The starting design was a 63-residue helical minibinder set against the large ribosomal subunit protein uL16 of Burkholderia mallei.

Target sequence: MLQPKRRKYRKEQKGRNTGIATRGNAVSFGEFGLKAVGRGRLTARQIEAARRAMTRHIKRGGRIWIRIFPDKPISQKPAEVRMGNGKGNPEYYVAEIQPGKMLYEMDGVSEELAREAFRLAAAKLPLKTTFIVRQLGA

Starting binder: QDEDDDLVVRFQVEGWRAFKERRRRNGIDPDSEASEEEFTRYFNERLDRLLEDDEDLSLALLQ

Predicted starting complex, target first:
């Protein structure tokens, strides 16, 4: 088991939250997508909370893909003296999101159900999102 | 319920880190679009299999 003890070796361009998404910005796996309009950071817990919200809404009627993963470590010390449960996790991880990044994809459900599921998911996230339908150019 | 959430969260973080380290060890850029999409496919396929099997999330994630 390895953790990224140091930040990325070269951070000249990748991982800086200064642009718009140039990759992962189209629906690639499912039929519908939830795309970021805003910019921000999503914690691993937020990502999972949104997934659970969608899963509970669509139950066994469809399939969900997660397109974002929390690969940036965040400072690990703010709570080490005040932990109530003795759970001193000194660091947590976030996904840095640029506008245009696809966050989730879904298929196997109607468009109406997908819109509602994504509305519920978006309520768990701290940034603006929009609903996308797959556009086939091929 | 809450334990299942913690397991999936841990799987996301640890799985992503392990994947990137493996690619780096093999001389492949772990931050490329191809690497990210490959992990996306891998992770979601394993998650889908886990949900389909109805097995304990903790056991399936450790495979």
């Amino acid at each position: 088991m390895l953790q990224p003890k140091r930040r990325k070796y070269r951070k000249e361009q990748k991982g800086r939250n200064t642009g718009i998404a140039t990759r992962g910005n189209a629906v690639s796996f499912g039929e519908f997508g939830l795309k970021a309009v805003g910019r921000g950071r999503l914690t691993a817990r937020q990502i999972e909370a949104a997934r659970r919200a969608m899963t509970r809404h669509i139950k066994r009627g469809g399939r969900i893909w997660i397109r974002i993963f929390p690969d940036k470590p965040i400072s690990q010390k703010p709570a080490e003296v005040r932990m109530g449960n003795g759970k001193g996790n000194p660091e947590y991880y976030v996904a840095e999101i640029q506008p245009g990044k696809m966050l989730y994809e879904m298929d196997g459900v109607s468009e109406e159900l997908a819109r509602e599921a994504f509305r519920l998911a978006a309520a768990k996230l701290p940034l603006k999102t929009t609903f996308i339908v797959r556009q086939l150019g091929a | 319920q809450d334990e299942d959430d913690d397991l999936v969260v841990r799987f996301q973080v640890e799985g992503w880190r392990a994947f990137k380290e493996r690619r780096r060890r093999n001389g492949i850029d772990p931050d490329s679009e191809a690497s990210e999409e490959e992990f996306t496919r891998y992770f979601n396929e394993r998650l889908d299999r886990l949900l389909e099997d109805d097995e304990d999330l903790s056991l399936a994630l450790l495979q």

The binder's first helix lay against the target helix bearing Ala44, Arg45, Glu48 and Arg52, and reached across to Tyr93 and Asp71. Its second helix followed the target from strand residue Arg63 to loop residue Phe69, also meeting Arg23 and Phe29. All structures and outcomes here were predicted, not measured. Each variant was compared with the baseline, the best design up to that point, and its mutations were kept only if it was superior.

The variant p.Asp5Ser + p.Gln12Leu + p.Glu37Asp was superior by the score and became the baseline. In helix 1, Ser5 gave up a salt bridge to target Arg52 but replaced a like-charge encounter with Glu48 by a hydrogen bond. Leu12 settled against target Ile47, Ile66, Phe69 and Pro70, a hydrophobic patch that glutamine had only grazed. Either could explain the gain, while Asp37 stayed peripheral.

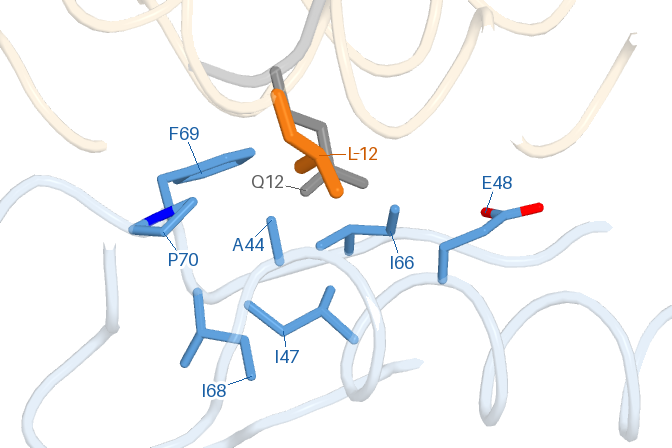
Mutation p.Gln12Leu, old side chain in gray and new in orange, with target residues including Ile47, Ile66 and Phe69 in blue. The close-ups each come from a single predicted structure, whose polar contacts are dashed; only those that persist from model to model count as bonds in the text.

With p.Val8Ile + p.Val9Ala + p.Thr40Ile, the design was slightly superior, and all three were kept. Ile8 still rested on target Glu48, while the smaller Ala9 retained only Ala44. In helix 2, Ile40 kept target Phe29 and exchanged Phe69 for Arg67.

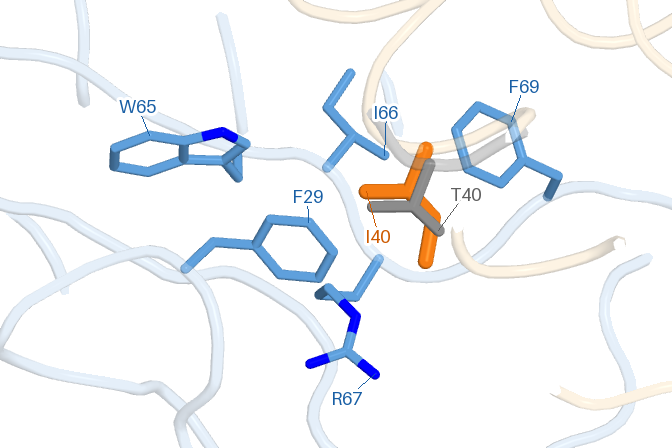
Mutation p.Thr40Ile beside target Phe29, Arg67 and Phe69.

The helix 2 mutation p.Glu36Val left the score essentially unchanged. Valine leaned on target Arg23 where glutamate had formed a salt bridge, suggesting that this charge pair was dispensable or offset by new contacts from binder Asp2.

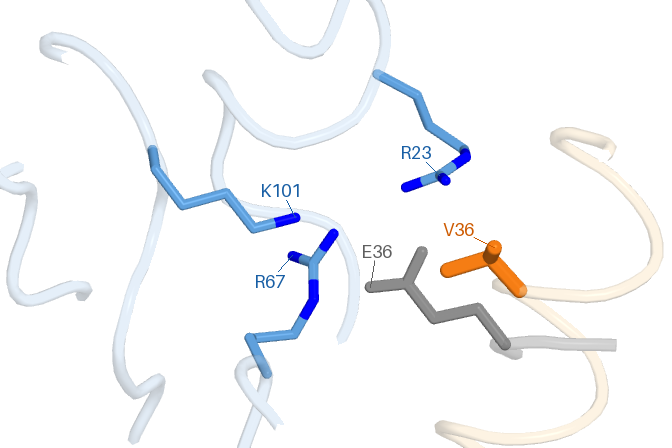
Mutation p.Glu36Val with target Arg23, Arg67 and Lys101.

In helix 1, p.Arg17Trp was inferior by the score. Arginine had lain against target Tyr93 and hydrogen-bonded to it. The bulky indole met target Arg7 and Met83 instead, apparently a poor exchange.

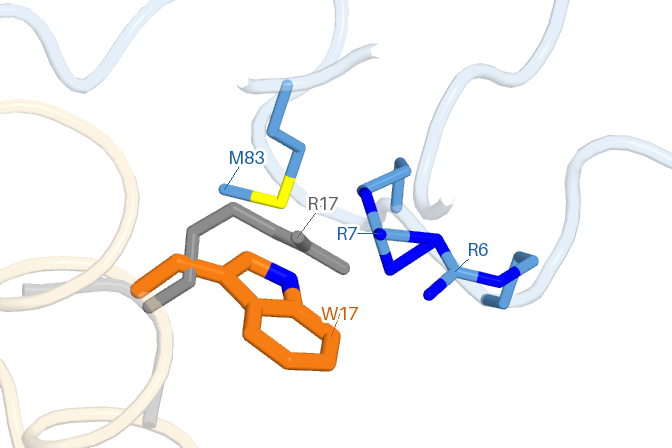
Mutation p.Arg17Trp near target Arg7 and Met83, with the old binder overlaid on the new pose.

The pair p.Leu12Trp + p.Glu33Gln proved far inferior. Trp12 reached the same hydrophobic patch as leucine, but the binder shifted and its Ser5 lost target Glu48, as though the ring were too large. Gln33, in helix 2, only brushed target Arg23.

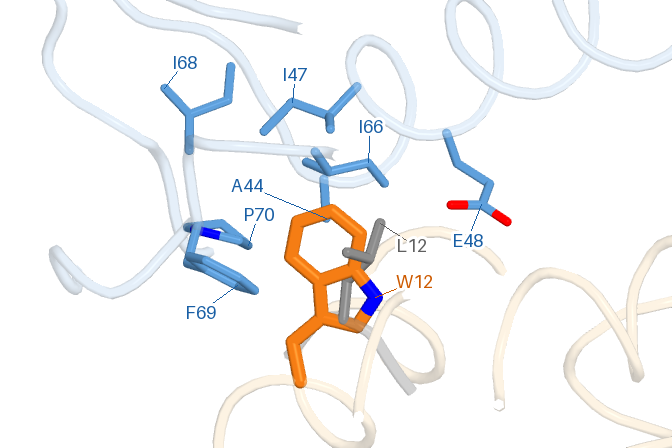
Mutation p.Leu12Trp among target Ile47, Ile66, Phe69 and Pro70.

By the score, p.Ser5Gln was inferior. The longer side chain hydrogen-bonded to the backbone of target Arg45 rather than to Glu48. Binder Leu12 and Asn44 also stopped packing against target Ile66, so the extra length may have disturbed the wider fit.

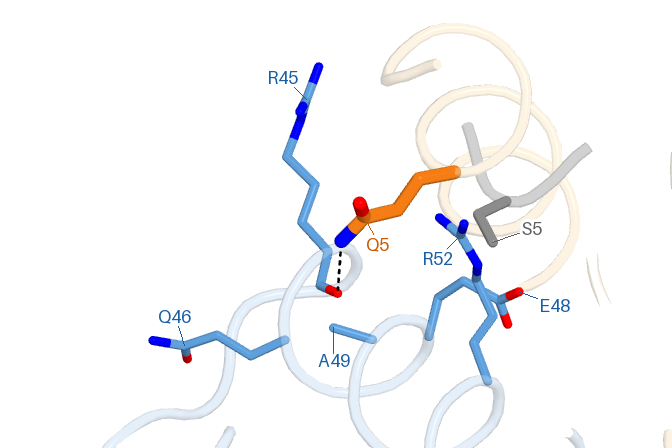
Mutation p.Ser5Gln beside target Arg45, Glu48 and Arg52.

In helix 2, p.Phe39His + p.Glu45Asp was slightly superior and carried forward. Histidine preserved the ring contact with target Phe69. Asp45 formed a salt bridge with target Arg63, which glutamate had scarcely engaged, a plausible source of the small gain.

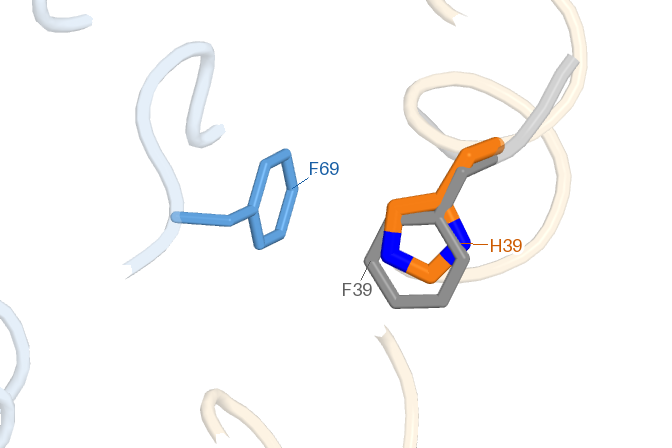
Mutation p.Phe39His against target Phe69.

The variant p.Trp16Arg + p.His39Tyr scored about level with the baseline. Both positions stayed against target Phe69, and Arg16 added a salt bridge to target Asp71. Losses elsewhere, including binder Arg17's packing against target Tyr93, may have cancelled any benefit.

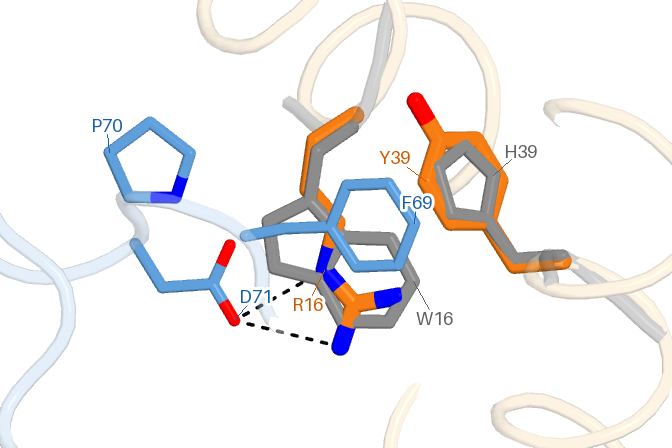
Mutations p.Trp16Arg + p.His39Tyr with target Phe69, Pro70 and Asp71.

Combining p.Ser5Glu + p.Asp37Glu + p.His39Phe + p.Ile40Thr gave a far inferior design. Glu5 put an acid back beside target Glu48 and lost the hydrogen bond, while Thr40 let go of target Arg67. Glu37 and Phe39 lay on target Phe29 and Phe69, respectively. Charge repulsion was a reasonable suspect, but was not isolated.

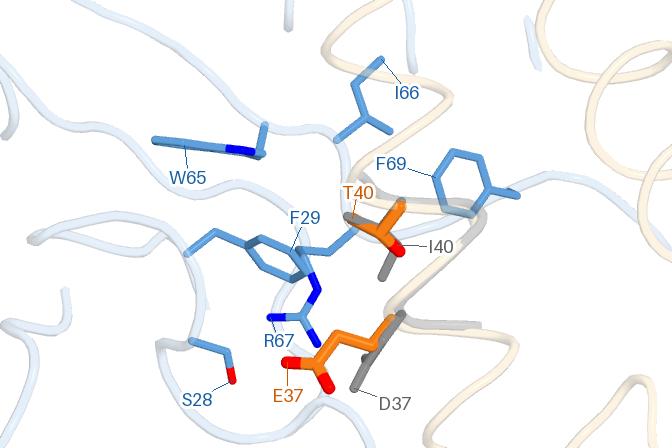
Mutations p.Asp37Glu + p.Ile40Thr near target Phe29, Arg67 and Phe69.

The variant p.Ile8Lys + p.Glu36Gln + p.Ile40Phe was far inferior by the score. The isoleucines had covered target Glu48, Phe29 and Arg67, and Glu36 had paired with target Arg23 and Lys101. No reliable pose emerged to show what replaced those contacts.

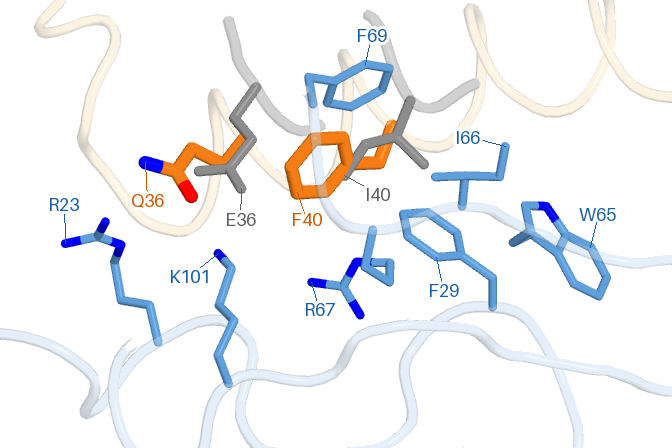
Mutations p.Glu36Gln + p.Ile40Phe with target Arg23, Phe29, Arg67 and Lys101.

Together, p.Glu33Gln + p.Asp45Tyr + p.Leu47Phe were inferior. Gln33 still touched target Arg23 and Phe47 settled on target Arg51, but Tyr45 surrendered the salt bridge to target Arg63 without finding a steady partner. Binder Ser5 also lost target Glu48, and either loss could have mattered.

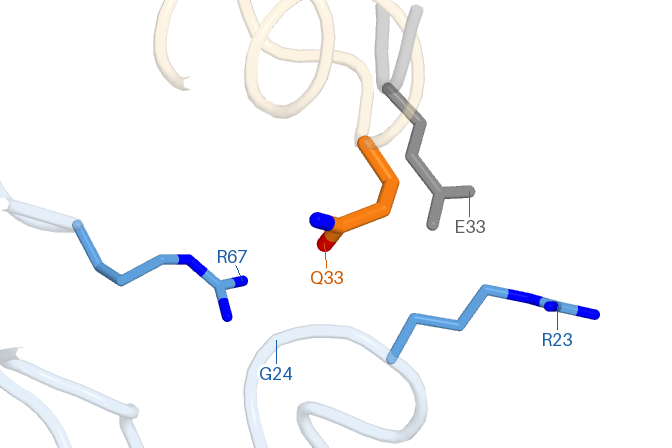
Mutation p.Glu33Gln beside target Arg23, Gly24 and Arg67.

For p.Ser5Arg + p.Glu33Gln, the score was inferior. Gln33 kept its contact with target Arg23. Arg5 lost the hydrogen bond to target Glu48 and brought positive charge close to Arg45 and Arg52, which probably repelled it.

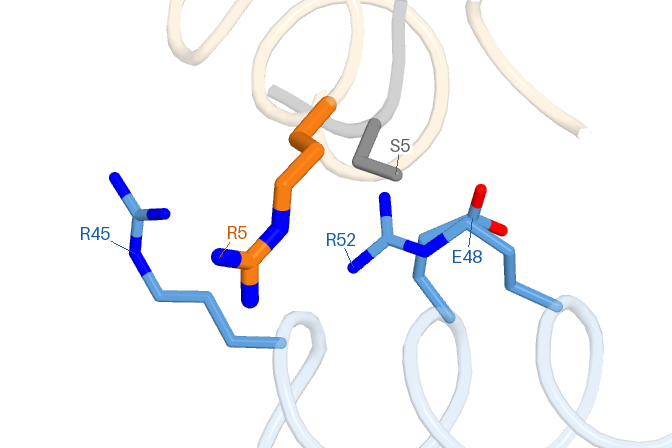
Mutation p.Ser5Arg among target Arg45, Glu48 and Arg52.

The variant p.Gln1Asp + p.Arg17Gln + p.Asp31Tyr was far superior by the score and became the baseline. In the loop after helix 1, Tyr31 kept the backbone hydrogen bond to target Arg23 and added packing and a hydrogen bond with Asp71. Tyrosine has the reach and the donor group for such an acid, which aspartate lacks. Asp1 merely skimmed target Arg52 and Gln17 largely released target Tyr93, so Tyr31 seemed the likeliest contributor, though it was not tested alone.

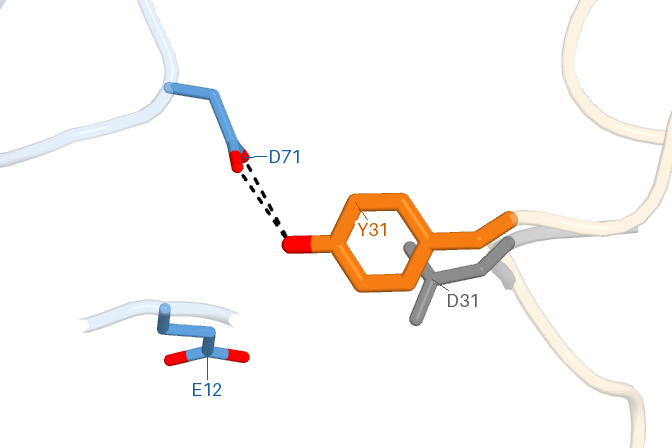
Mutation p.Asp31Tyr with target Glu12 and Asp71.

The score hardly moved with p.Ser5Ala + p.Asp6Glu + p.Glu33Gln. Ala5 left target Glu48 for Arg52, Glu6 maintained the salt bridge to target Arg45, and Gln33 loosened from target Arg23. Small size may therefore have mattered more at binder position 5 than the hydrogen bond.

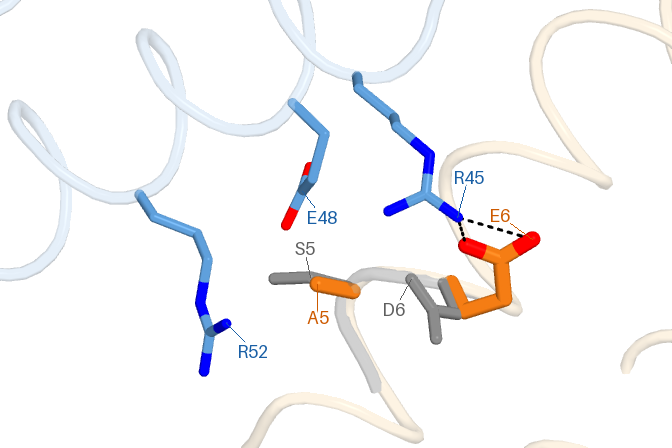
Mutations p.Ser5Ala + p.Asp6Glu near target Arg45, Glu48 and Arg52.

The set p.Glu21Arg + p.Glu38Met + p.Tyr42Ile + p.Leu59Ala was slightly superior and was retained. Spread over all three helices, these positions had no stable contact with the target before or after, so the interface did not explain the gain.

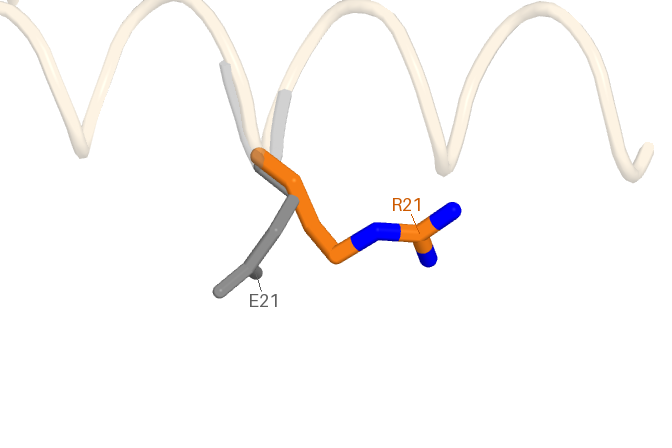
Mutation p.Glu21Arg, with no target residue near enough to draw.

On its own, p.Leu50Ala was slightly superior by the score and joined the baseline. Neither side chain at this helix 2 position steadily touched the target. Binder Asp1 and Ser5 lost hydrogen bonds to target Arg52, leaving no evident reason for the improvement.

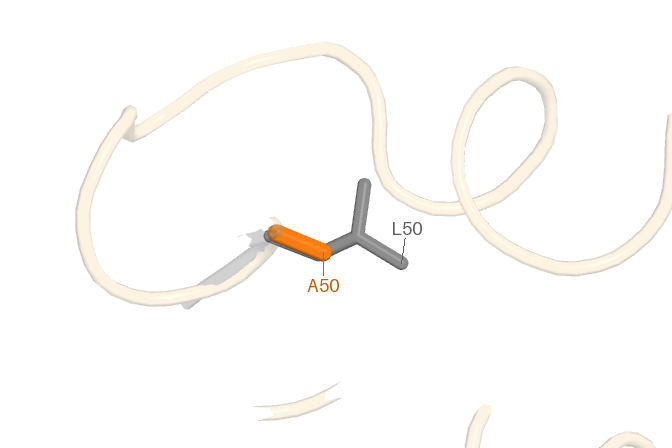
Mutation p.Leu50Ala, with no target residue within drawing range.

The pair p.Asp6Glu + p.Glu33Gln was roughly equal to the baseline. Either acid at binder position 6 paired with target Arg45, and Gln33 again eased off target Arg23. Its apparent harmlessness suggested that its companion mutations had caused the earlier setbacks.

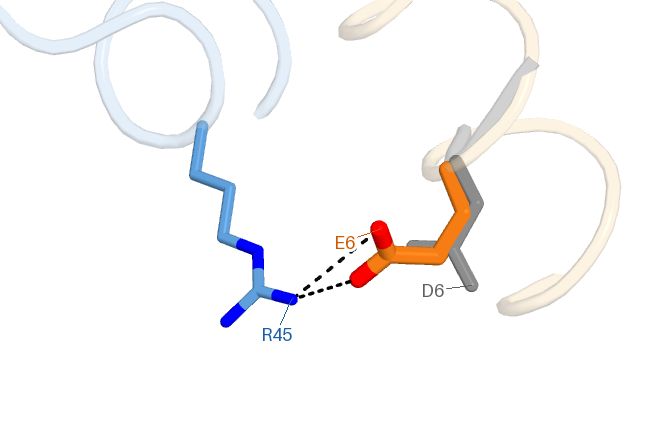
Mutation p.Asp6Glu beside target Arg45.

Along helix 2, p.Asp37Phe + p.His39Ile + p.Leu47Trp was far inferior. It removed an acid that by then paired with target Arg67, took away the ring facing target Phe69, and added bulk near target Arg51 and Ile66. The binder could not be placed with confidence, so the cause remained uncertain.

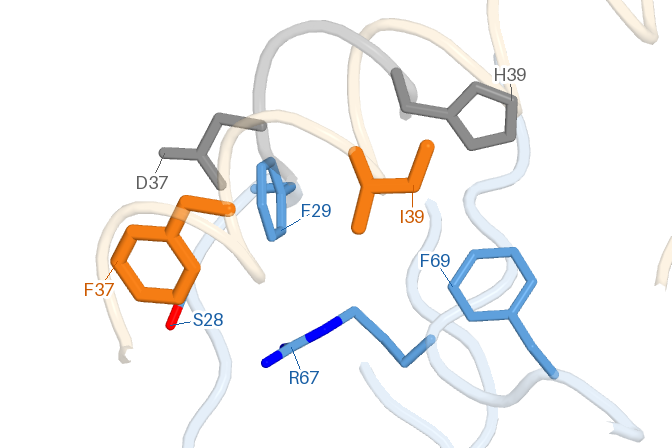
Mutations p.Asp37Phe + p.His39Ile with target Phe29, Arg67 and Phe69.

The variant p.Val13Ile + p.Lys20Asn + p.Asn44Tyr came out far inferior by the score. Val13 had fitted against target Pro70 and Tyr93, and Lys20 had paired with target Asp71. Asn44 had rested on target Trp65 while hydrogen-bonding to the backbone of Ile66, a short-range role that tyrosine would probably struggle to fill. Without a trustworthy pose, no single mutation could be blamed.

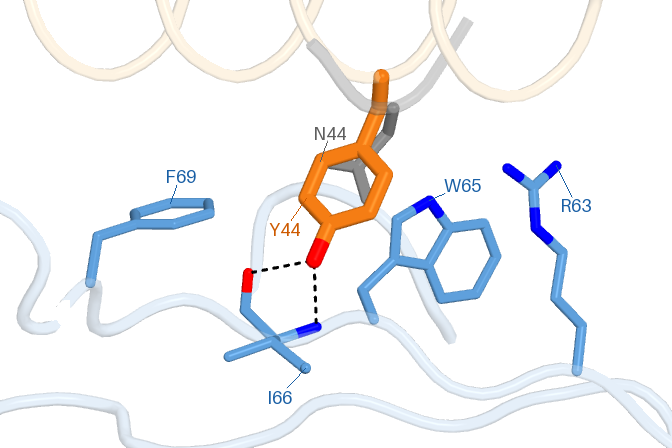
Mutation p.Asn44Tyr near target Arg63, Trp65 and Ile66, with the old binder overlaid on the new pose.

The best design overall was the baseline reached with p.Leu50Ala. It was far superior to the start by the score, and its interface was confidently predicted.

Final binder: DDEDSDLIARFLVEGWQAFKRRRRRNGIDPYSEASEDMHIRIFNDRLDRALEDDEDLSAALLQ

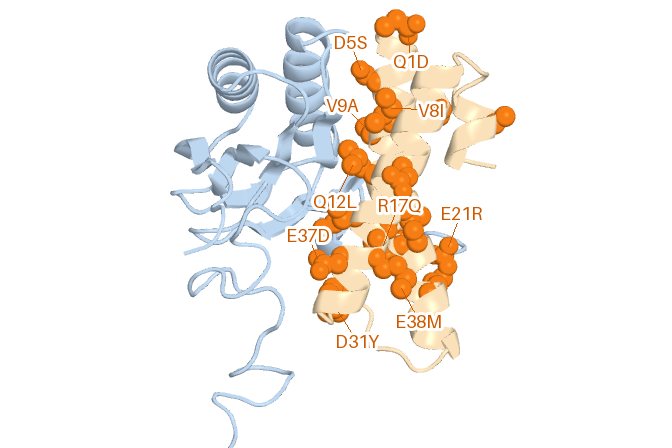
The final complex, target in pale blue and binder in pale orange, with side chains that differ from the start as orange spheres.

The predictions favored a hydrophobic center with polar partners around it. On the binder, Leu12 covered the target patch of Ile47, Ile66, Phe69 and Pro70, with Val13 alongside. Rings at binder positions 16, 39 and 43 surrounded target Phe69, and Ile40 met target Phe29. Binder Trp16, Lys20 and Tyr31 offered hydrogen bonds or positive charge to target Asp71, while the short amide of Asn44 reached the target's strand backbone. Binder acids answered the target's arginines: Asp2 with Arg52, Asp6 with Arg45, Asp37 with Arg67, and Asp45 and Asp48 with Arg63.

At binder position 5, amid target charges of both signs, the predictions preferred a small neutral residue such as serine or alanine to a long or charged one. They also disfavored tryptophan at 17 and probably at 12. Large aromatics at 37, 40, 44, 45 and 47 appeared only in inferior variants, though always with other mutations, making these grounds for caution rather than firm rules.